# Engineering a nanobody against a Thermomonospora Lrp/AsnC regulator

The starting design was a nanobody (VHH) of 122 residues with no dependable predicted position on its target, an Lrp/AsnC family leucine-responsive transcriptional regulator from Thermomonospora. All structures and effects on binding here were computed, not measured, and each verdict reflects how a modelled interface was judged.

Target sequence, possibly a single domain: MRAQIAVVDPAAAGRPLTMIVTVEIDRRGPQDPAALDRWLAAEPAVQQAWQVAGDADYTLVATARDAAGYRAFLRRLVAENPAVVRCRSGMVLETVKRGLAVPVEDD

Starting nanobody: QVQLQESGGGLVQAGGSLRLSCAVSGSDFRIIFVDWYRQAPGKQRELVASLSSDGSANYADSVKGRFTITRDNAKNTVYLQMNSLKPEDTAVYYCHALLEPLAVDGEYKVYWGQGTQVTVSS

Here is the predicted structure of the unmutated complex.
Amino acid sequence: MRAQIAVVDPAAAGRPLTMIVTVEIDRRGPQDPAALDRWLAAEPAVQQAWQVAGDADYTLVATARDAAGYRAFLRRLVAENPAVVRCRSGMVLETVKRGLAVPVEDD
Amino acid sequence: QVQLQESGGGLVQAGGSLRLSCAVSGSDFRIIFVDWYRQAPGKQRELVASLSSDGSANYADSVKGRFTITRDNAKNTVYLQMNSLKPEDTAVYYCHALLEPLAVDGEYKVYWGQGTQVTVSS
């Protein structure tokens, strides 16, 4: 067991807006390739972030108080990370399942 | 399709002035911040001026005091005022901008404009 955490309802924490974000980067530039990873890891609005295969390079789960807060987050992401060329946002309309549980085999 | 349009280039005598404009074609996007780059023949593209979303401006040493970058949010346009022009300022000038969609679930994009030629004769 690596950690025990409480799973908090984001709306109850004052962050009712959840967004699924995909990020594309340009790897050809002179930017430090780890800089975006460090930025994402330190950013409170980013709940989860993964490097992914496919058309996008990253998928994020981000929370915000409202649309203005989310737009401010995206502006910081792009302005502070020059490698980012495109971000797509998917608004979460309803949460079907949210958690970190992994099935554990008894045997 | 969204595009950035640069305008205001042309031929000018040394010591003269030009004002470049960078505007979004279409109404679905807002310009958030802009960098101006220039590329002389046979050289790499270089950063000339940048304007962040909070209004902070930064300039290359070679243009400080001569160039001013400003924004008109109502027109969705960014300007580069170029004064005291020198022959070494001759280049194609490009705007490079972050476009913010009007819809929250839309797509943020970074675009390069087509370029506008500035020629400064001695």

Residues are numbered sequentially along each chain, not by an antibody scheme. Each round mutated the incumbent, the best nanobody so far.

## Round 1: L98M

L98 in CDR3 had no assignable contacts, since the starting pose was uncertain. With L98M, the complex was predicted to form more readily, and the variant became the incumbent. M98 packed against target V78 and V85, suggesting that the longer, flexible methionine reached a hydrophobic patch between helix and strand.

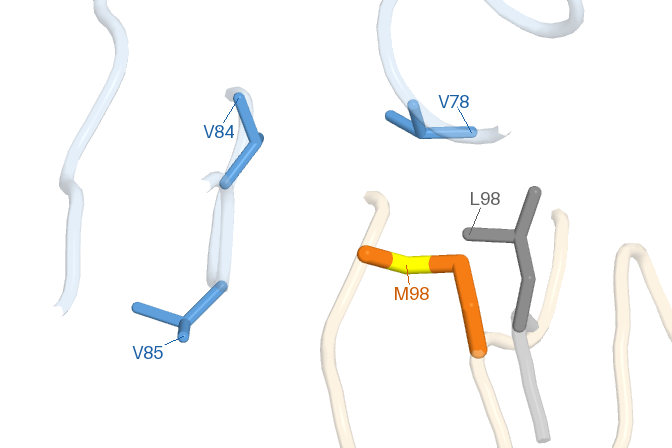
L98M, with the old side chain gray, the new one orange, and target V78, V84 and V85 blue. Throughout, dashed lines are the polar contacts of just the one model drawn; the text goes by what most predictions agree on, which may be fewer bonds.

## Round 2: E100H/E107I

In CDR3, E100 formed salt bridges with target R71 and R75, and E107 with target R86 and R88. The E100H/E107I variant looked like a worse binder than the incumbent in the prediction and was dropped. It could not be placed reliably, probably because it lost charge pairing with these arginines, though neither glutamate was tested alone.

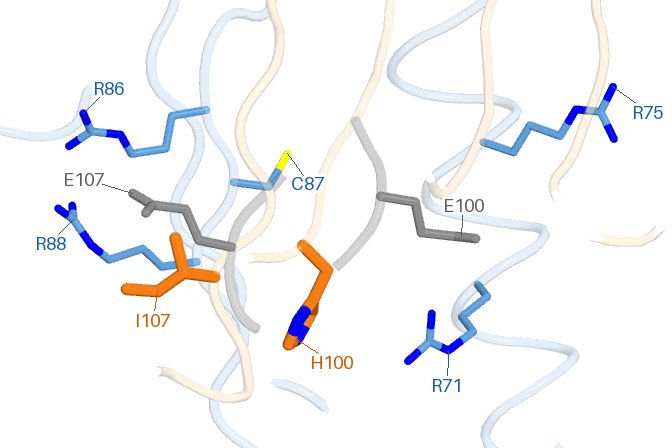
E100H/E107I with target R71, R75, R86, C87 and R88.

## Round 3: A103S/V104T

The backbone of A103 in CDR3 hydrogen-bonded to target R71, while V104 rested on target A67. A103S/V104T seemed to leave predicted affinity intact, and the incumbent stayed.

Neither new residue held a steady contact. The nanobody shifted, bringing its F33, Y37 and H96 against target R75, A79 and V78, respectively, while its E100 lost the bridge to target R75. Gains and losses may have cancelled.

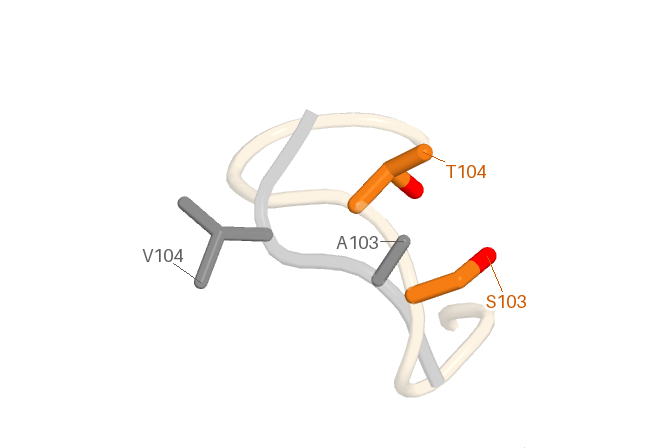
A103S/V104T, with the old binder laid onto the new pose and no target residue near enough to draw.

## Round 4: D105R/G106P

D105 in CDR3 lay against target S89, and G106 grazed target C87 and S89. Applied to this binder, D105R/G106P was predicted to be highly detrimental to binding and was discarded. No clear pose remained. Arginine may have been repelled by the arginine-rich surface, or proline may have distorted the loop.

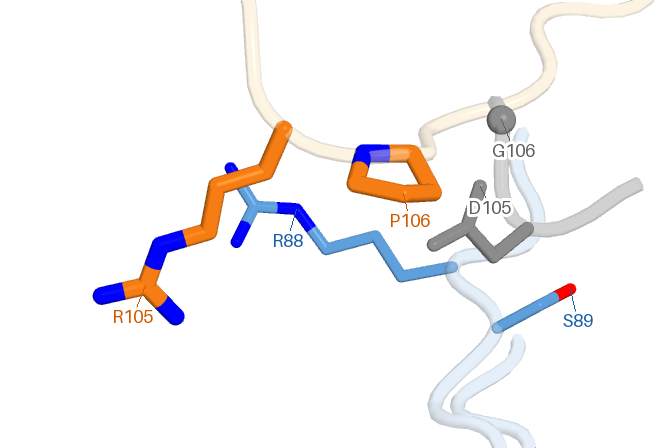
D105R/G106P with target R88 and S89.

## Round 5: I32D/Y108R

I32 in CDR1 touched target R75 and V78. Y108 in CDR3 touched target L74 and V78 and paired backbones with target C87. I32D/Y108R gave what was likely a poorer binder than the incumbent, by computation, and was set aside. Its placement was uncertain, plausibly because charged groups had replaced side chains lying on a hydrophobic patch.

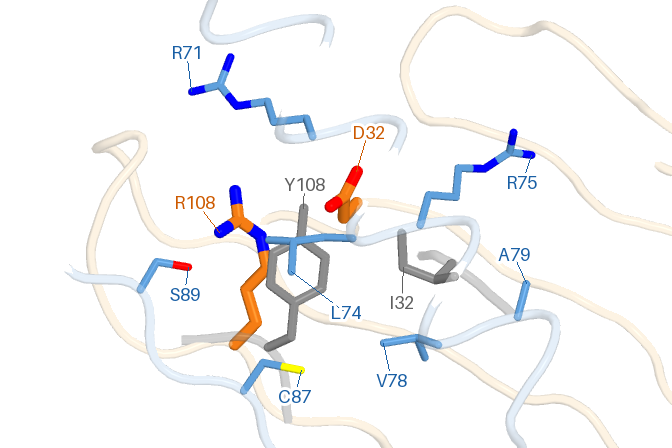
I32D/Y108R with target R71, L74, R75, V78, A79, C87 and S89.

## Round 6: Y108H/K109N

Y108 lay on target L74 and V78, while its CDR3 neighbour K109 held a positive charge against target R86. With Y108H/K109N, the complex was expected to form more readily, and both mutations were kept.

H108 retained target L74 and the backbone bond to target C87, and N109 hydrogen-bonded to target R86. The pose shifted much as in round 3, and binder S50 gained a hydrogen bond to target R75. Replacing repulsion with a neutral polar contact may have helped, although the mutations were not separated.

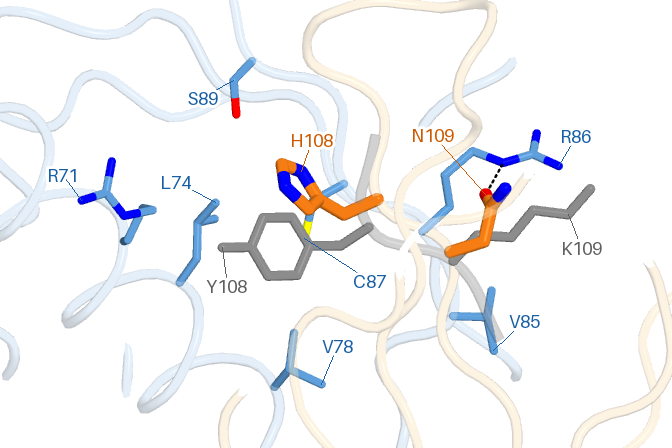
Y108H/K109N with target R71, L74, V78, V85, R86, C87 and S89.

## Round 7: I32E/D105P

In the shifted pose, neither I32 in CDR1 nor D105 in CDR3 touched the target consistently. The I32E/D105P variant looked like a better binder in the prediction and replaced the incumbent.

The new residues also lacked steady contacts, but binder H108 now packed against target C87 and hydrogen-bonded to target S89. Loop stiffening by proline or longer-range attraction by glutamate is possible, but the contacts do not establish either.

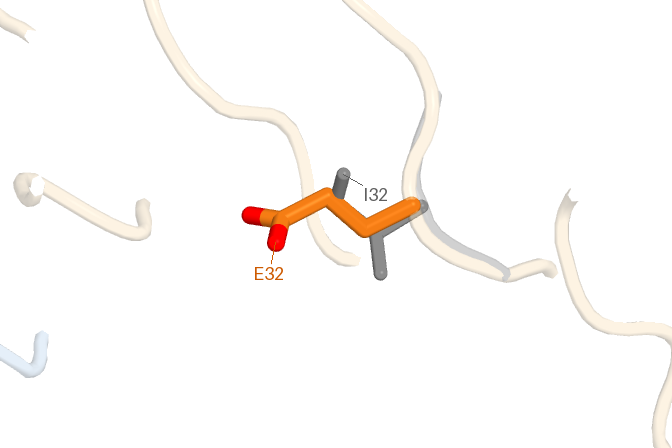
I32E, with no target residue close enough to show.

## Round 8: F33L

F33 in CDR1 rested on R75 and V78 of the target helix. F33L seemed to enhance predicted affinity greatly and was carried forward.

L33 kept those contacts and added target A79. Binder D35 and Y37 reached target A79 and P82, respectively, and binder D54 formed a salt bridge with target R75, which lost its bond to binder S50. The smaller leucine probably let this face of the nanobody settle closer to the helix.

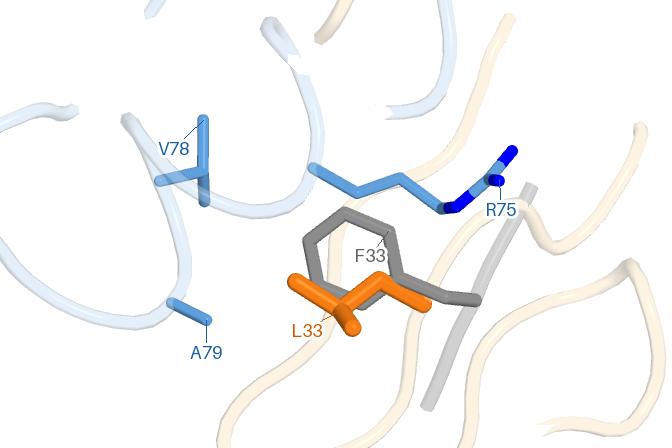
F33L with target R75, V78 and A79.

## Round 9: R30Y

R30 in CDR1 sat near the like-charged target R71. Applied to this binder, R30Y was predicted to be neutral for binding and was not adopted. Y30 made no lasting contact, suggesting that the repulsion it removed had cost little.

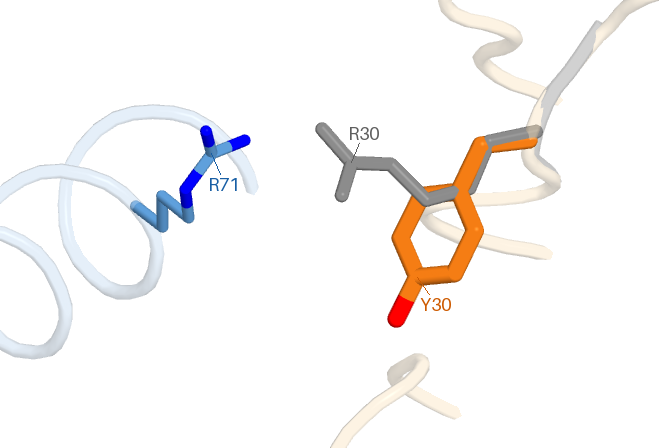
R30Y with target R71.

## Round 10: S52L/G106H

S52 in CDR2 hydrogen-bonded to target R75, and G106 in CDR3 paired backbones with target S89. S52L/G106H gave what was computed as a likely poorer binder, so the incumbent stood.

H106 kept the backbone bond and leaned on target S89, but L52 made no steady contact. Target R75 exchanged its salt bridge with binder D54 for one with binder E32. Loosening CDR2's hold on that arginine is a plausible, unisolated cause.

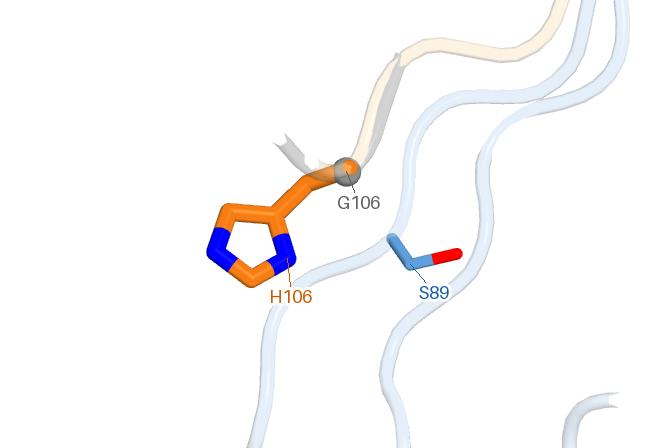
G106H with target S89.

## Round 11: G106Y

G106 held target S89 through its backbone alone. With G106Y, the complex was predicted to form about as readily, and glycine stayed. Y106 kept that bond and packed against target S89 and M91, while binder H108 lost its packing on target C87 and its bond to target S89. The exchange was apparently even.

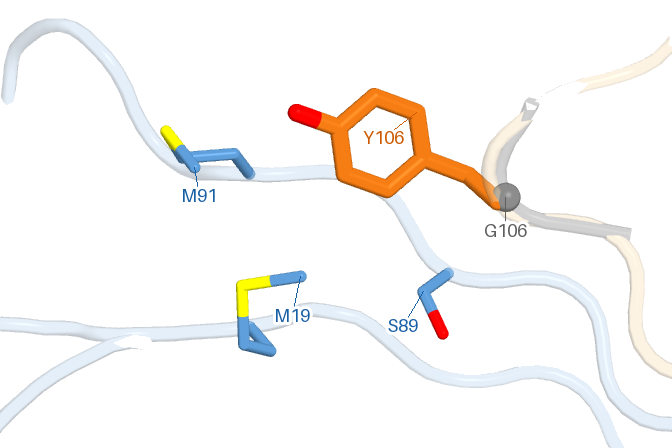
G106Y with target M19, S89 and M91.

## Round 12: S50R

S50 in CDR2 only brushed target A79. The S50R variant looked like a far worse binder than the incumbent in the prediction and was rejected.

R50 packed against target A79 and bonded to its backbone, but binder L33 and S52 lost interactions with target R75, and binder D35 left target A79. The bulky cation probably disturbed its neighbours and may have repelled target R75.

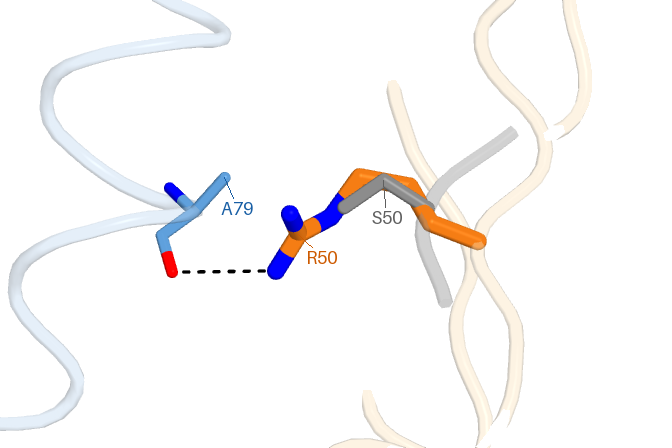
S50R with target A79.

## Round 13: L33V

L33 in CDR1 spanned target R75, V78 and A79. L33V seemed to diminish predicted affinity, so leucine remained. V33 reached only target R75. Together with round 8, this suggested a preference of size and shape, with valine too short and phenylalanine too bulky.

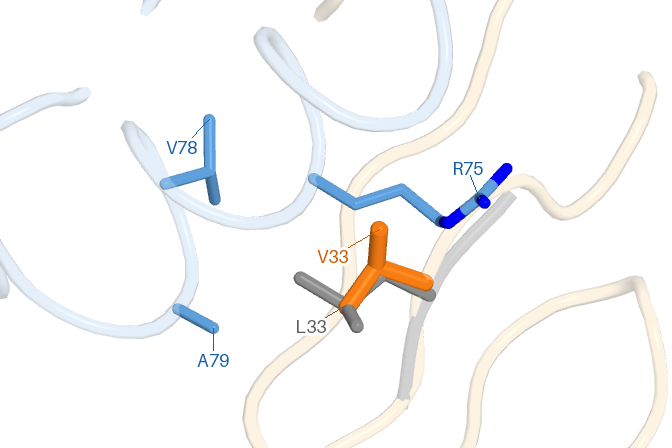
L33V with target R75, V78 and A79.

## Round 14: D35E/S52N

D35 in CDR1 touched target A79, and S52 in CDR2 hydrogen-bonded to target R75. Applied to this binder, D35E/S52N was predicted to be detrimental to binding and was not kept.

Both replacements preserved those contacts, yet binder Y37, D54 and H96 lost their interactions with target P82, R75 and V78, respectively. One or both longer side chains may have propped the surfaces apart.

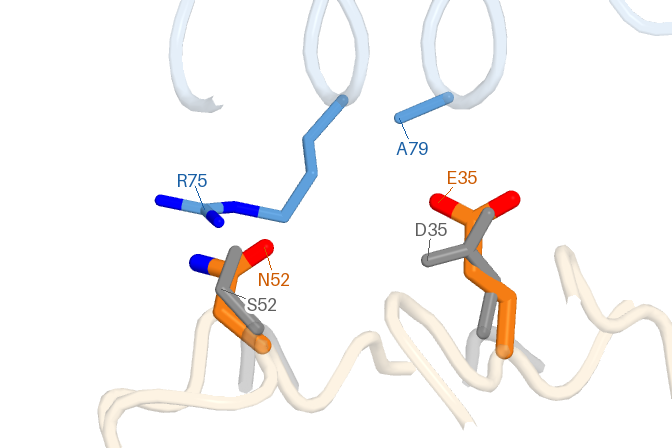
D35E/S52N with target R75 and A79.

## Round 15: H108Y

H108 in CDR3 lay against target L74 and C87 and hydrogen-bonded to target S89. The reversion H108Y was computed as likely on par with the incumbent, which was retained.

Y108 kept target L74 and the backbone bond to target C87, while binder E32 gained contacts with target R71 and R75. Either ring apparently served, hinting that K109N mattered more in round 6, although the background had since changed.

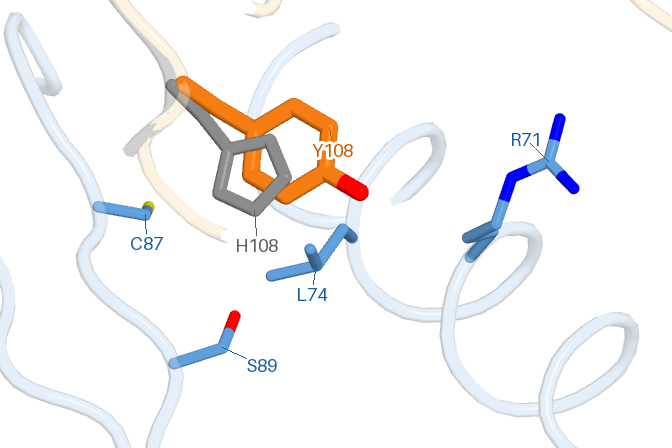
H108Y with target R71, L74, C87 and S89.

## Round 16: D35L/D54Y

D35 in CDR1 touched target A79, and D54 in CDR2 formed a salt bridge with target R75. With D35L/D54Y, the complex was expected to form less readily, and the incumbent held.

L35 still touched target A79 and Y54 lay against target R75, but that arginine lost its hydrogen bond to binder S52. A new salt bridge from binder E32 may not have replaced the polar grip of CDR2, though L35 could also have contributed.

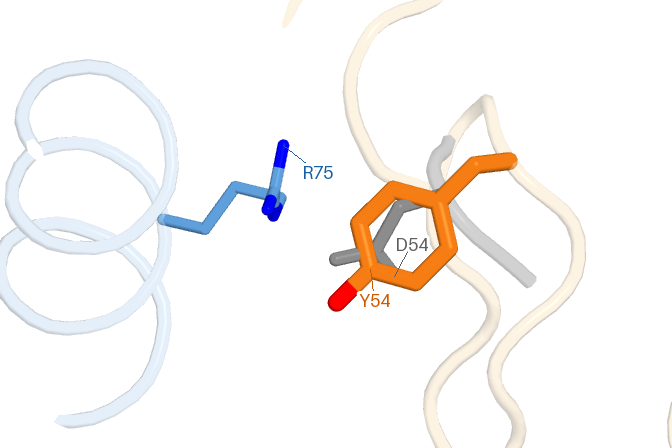
D54Y with target R75.

## The resulting design and what the target favors

The best design overall came from round 8 and carried I32E/F33L/L98M/D105P/Y108H/K109N. It had a confidently modelled interface and was predicted to bind far better than the starting nanobody.

Final nanobody: QVQLQESGGGLVQAGGSLRLSCAVSGSDFRIELVDWYRQAPGKQRELVASLSSDGSANYADSVKGRFTITRDNAKNTVYLQMNSLKPEDTAVYYCHAMLEPLAVPGEHNVYWGQGTQVTVSS

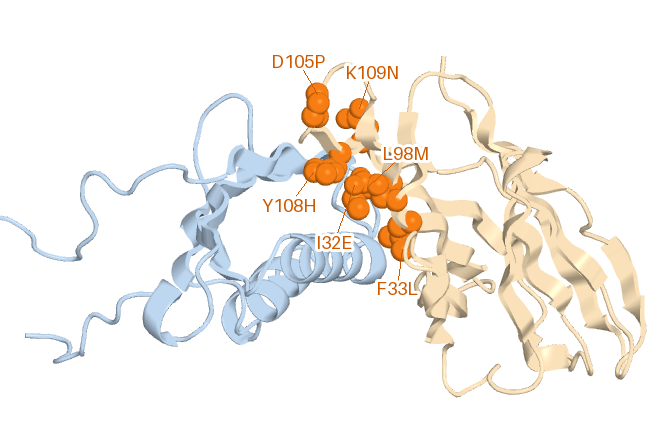
The whole final complex, with the target pale blue, the binder pale orange and side chains that differ from the start as orange spheres.

The predictions favor a binder that covers the target's hydrophobic patch of L74, V78 and A79 with well-fitted nonpolar side chains, notably leucine at 33 and methionine at 98. Framework Y37 and W112 extend the interface onto target P82.

Around this patch, they favor acidic or neutral polar partners for the target's arginines. Binder E32 and E100 paired with target R71, binder S52, S53 and D54 with target R75, binder N109 with target R86, and binder E107 with target R88.

They also favor a CDR3 running along the target strand, with backbone bonds from binder positions 106, 108 and 110 to target S89, C87 and V85. Glycine or tyrosine served at 106, and histidine or tyrosine at 108.

The predictions argue against arginine at 50, valine or phenylalanine at 33, and removing the glutamates at 100 and 107 together. Paired mutations also cast doubt on arginine at 105 or 108, proline at 106, and larger side chains at 35, 52 and 54, where small polar residues appear to let the nanobody sit close to the helix.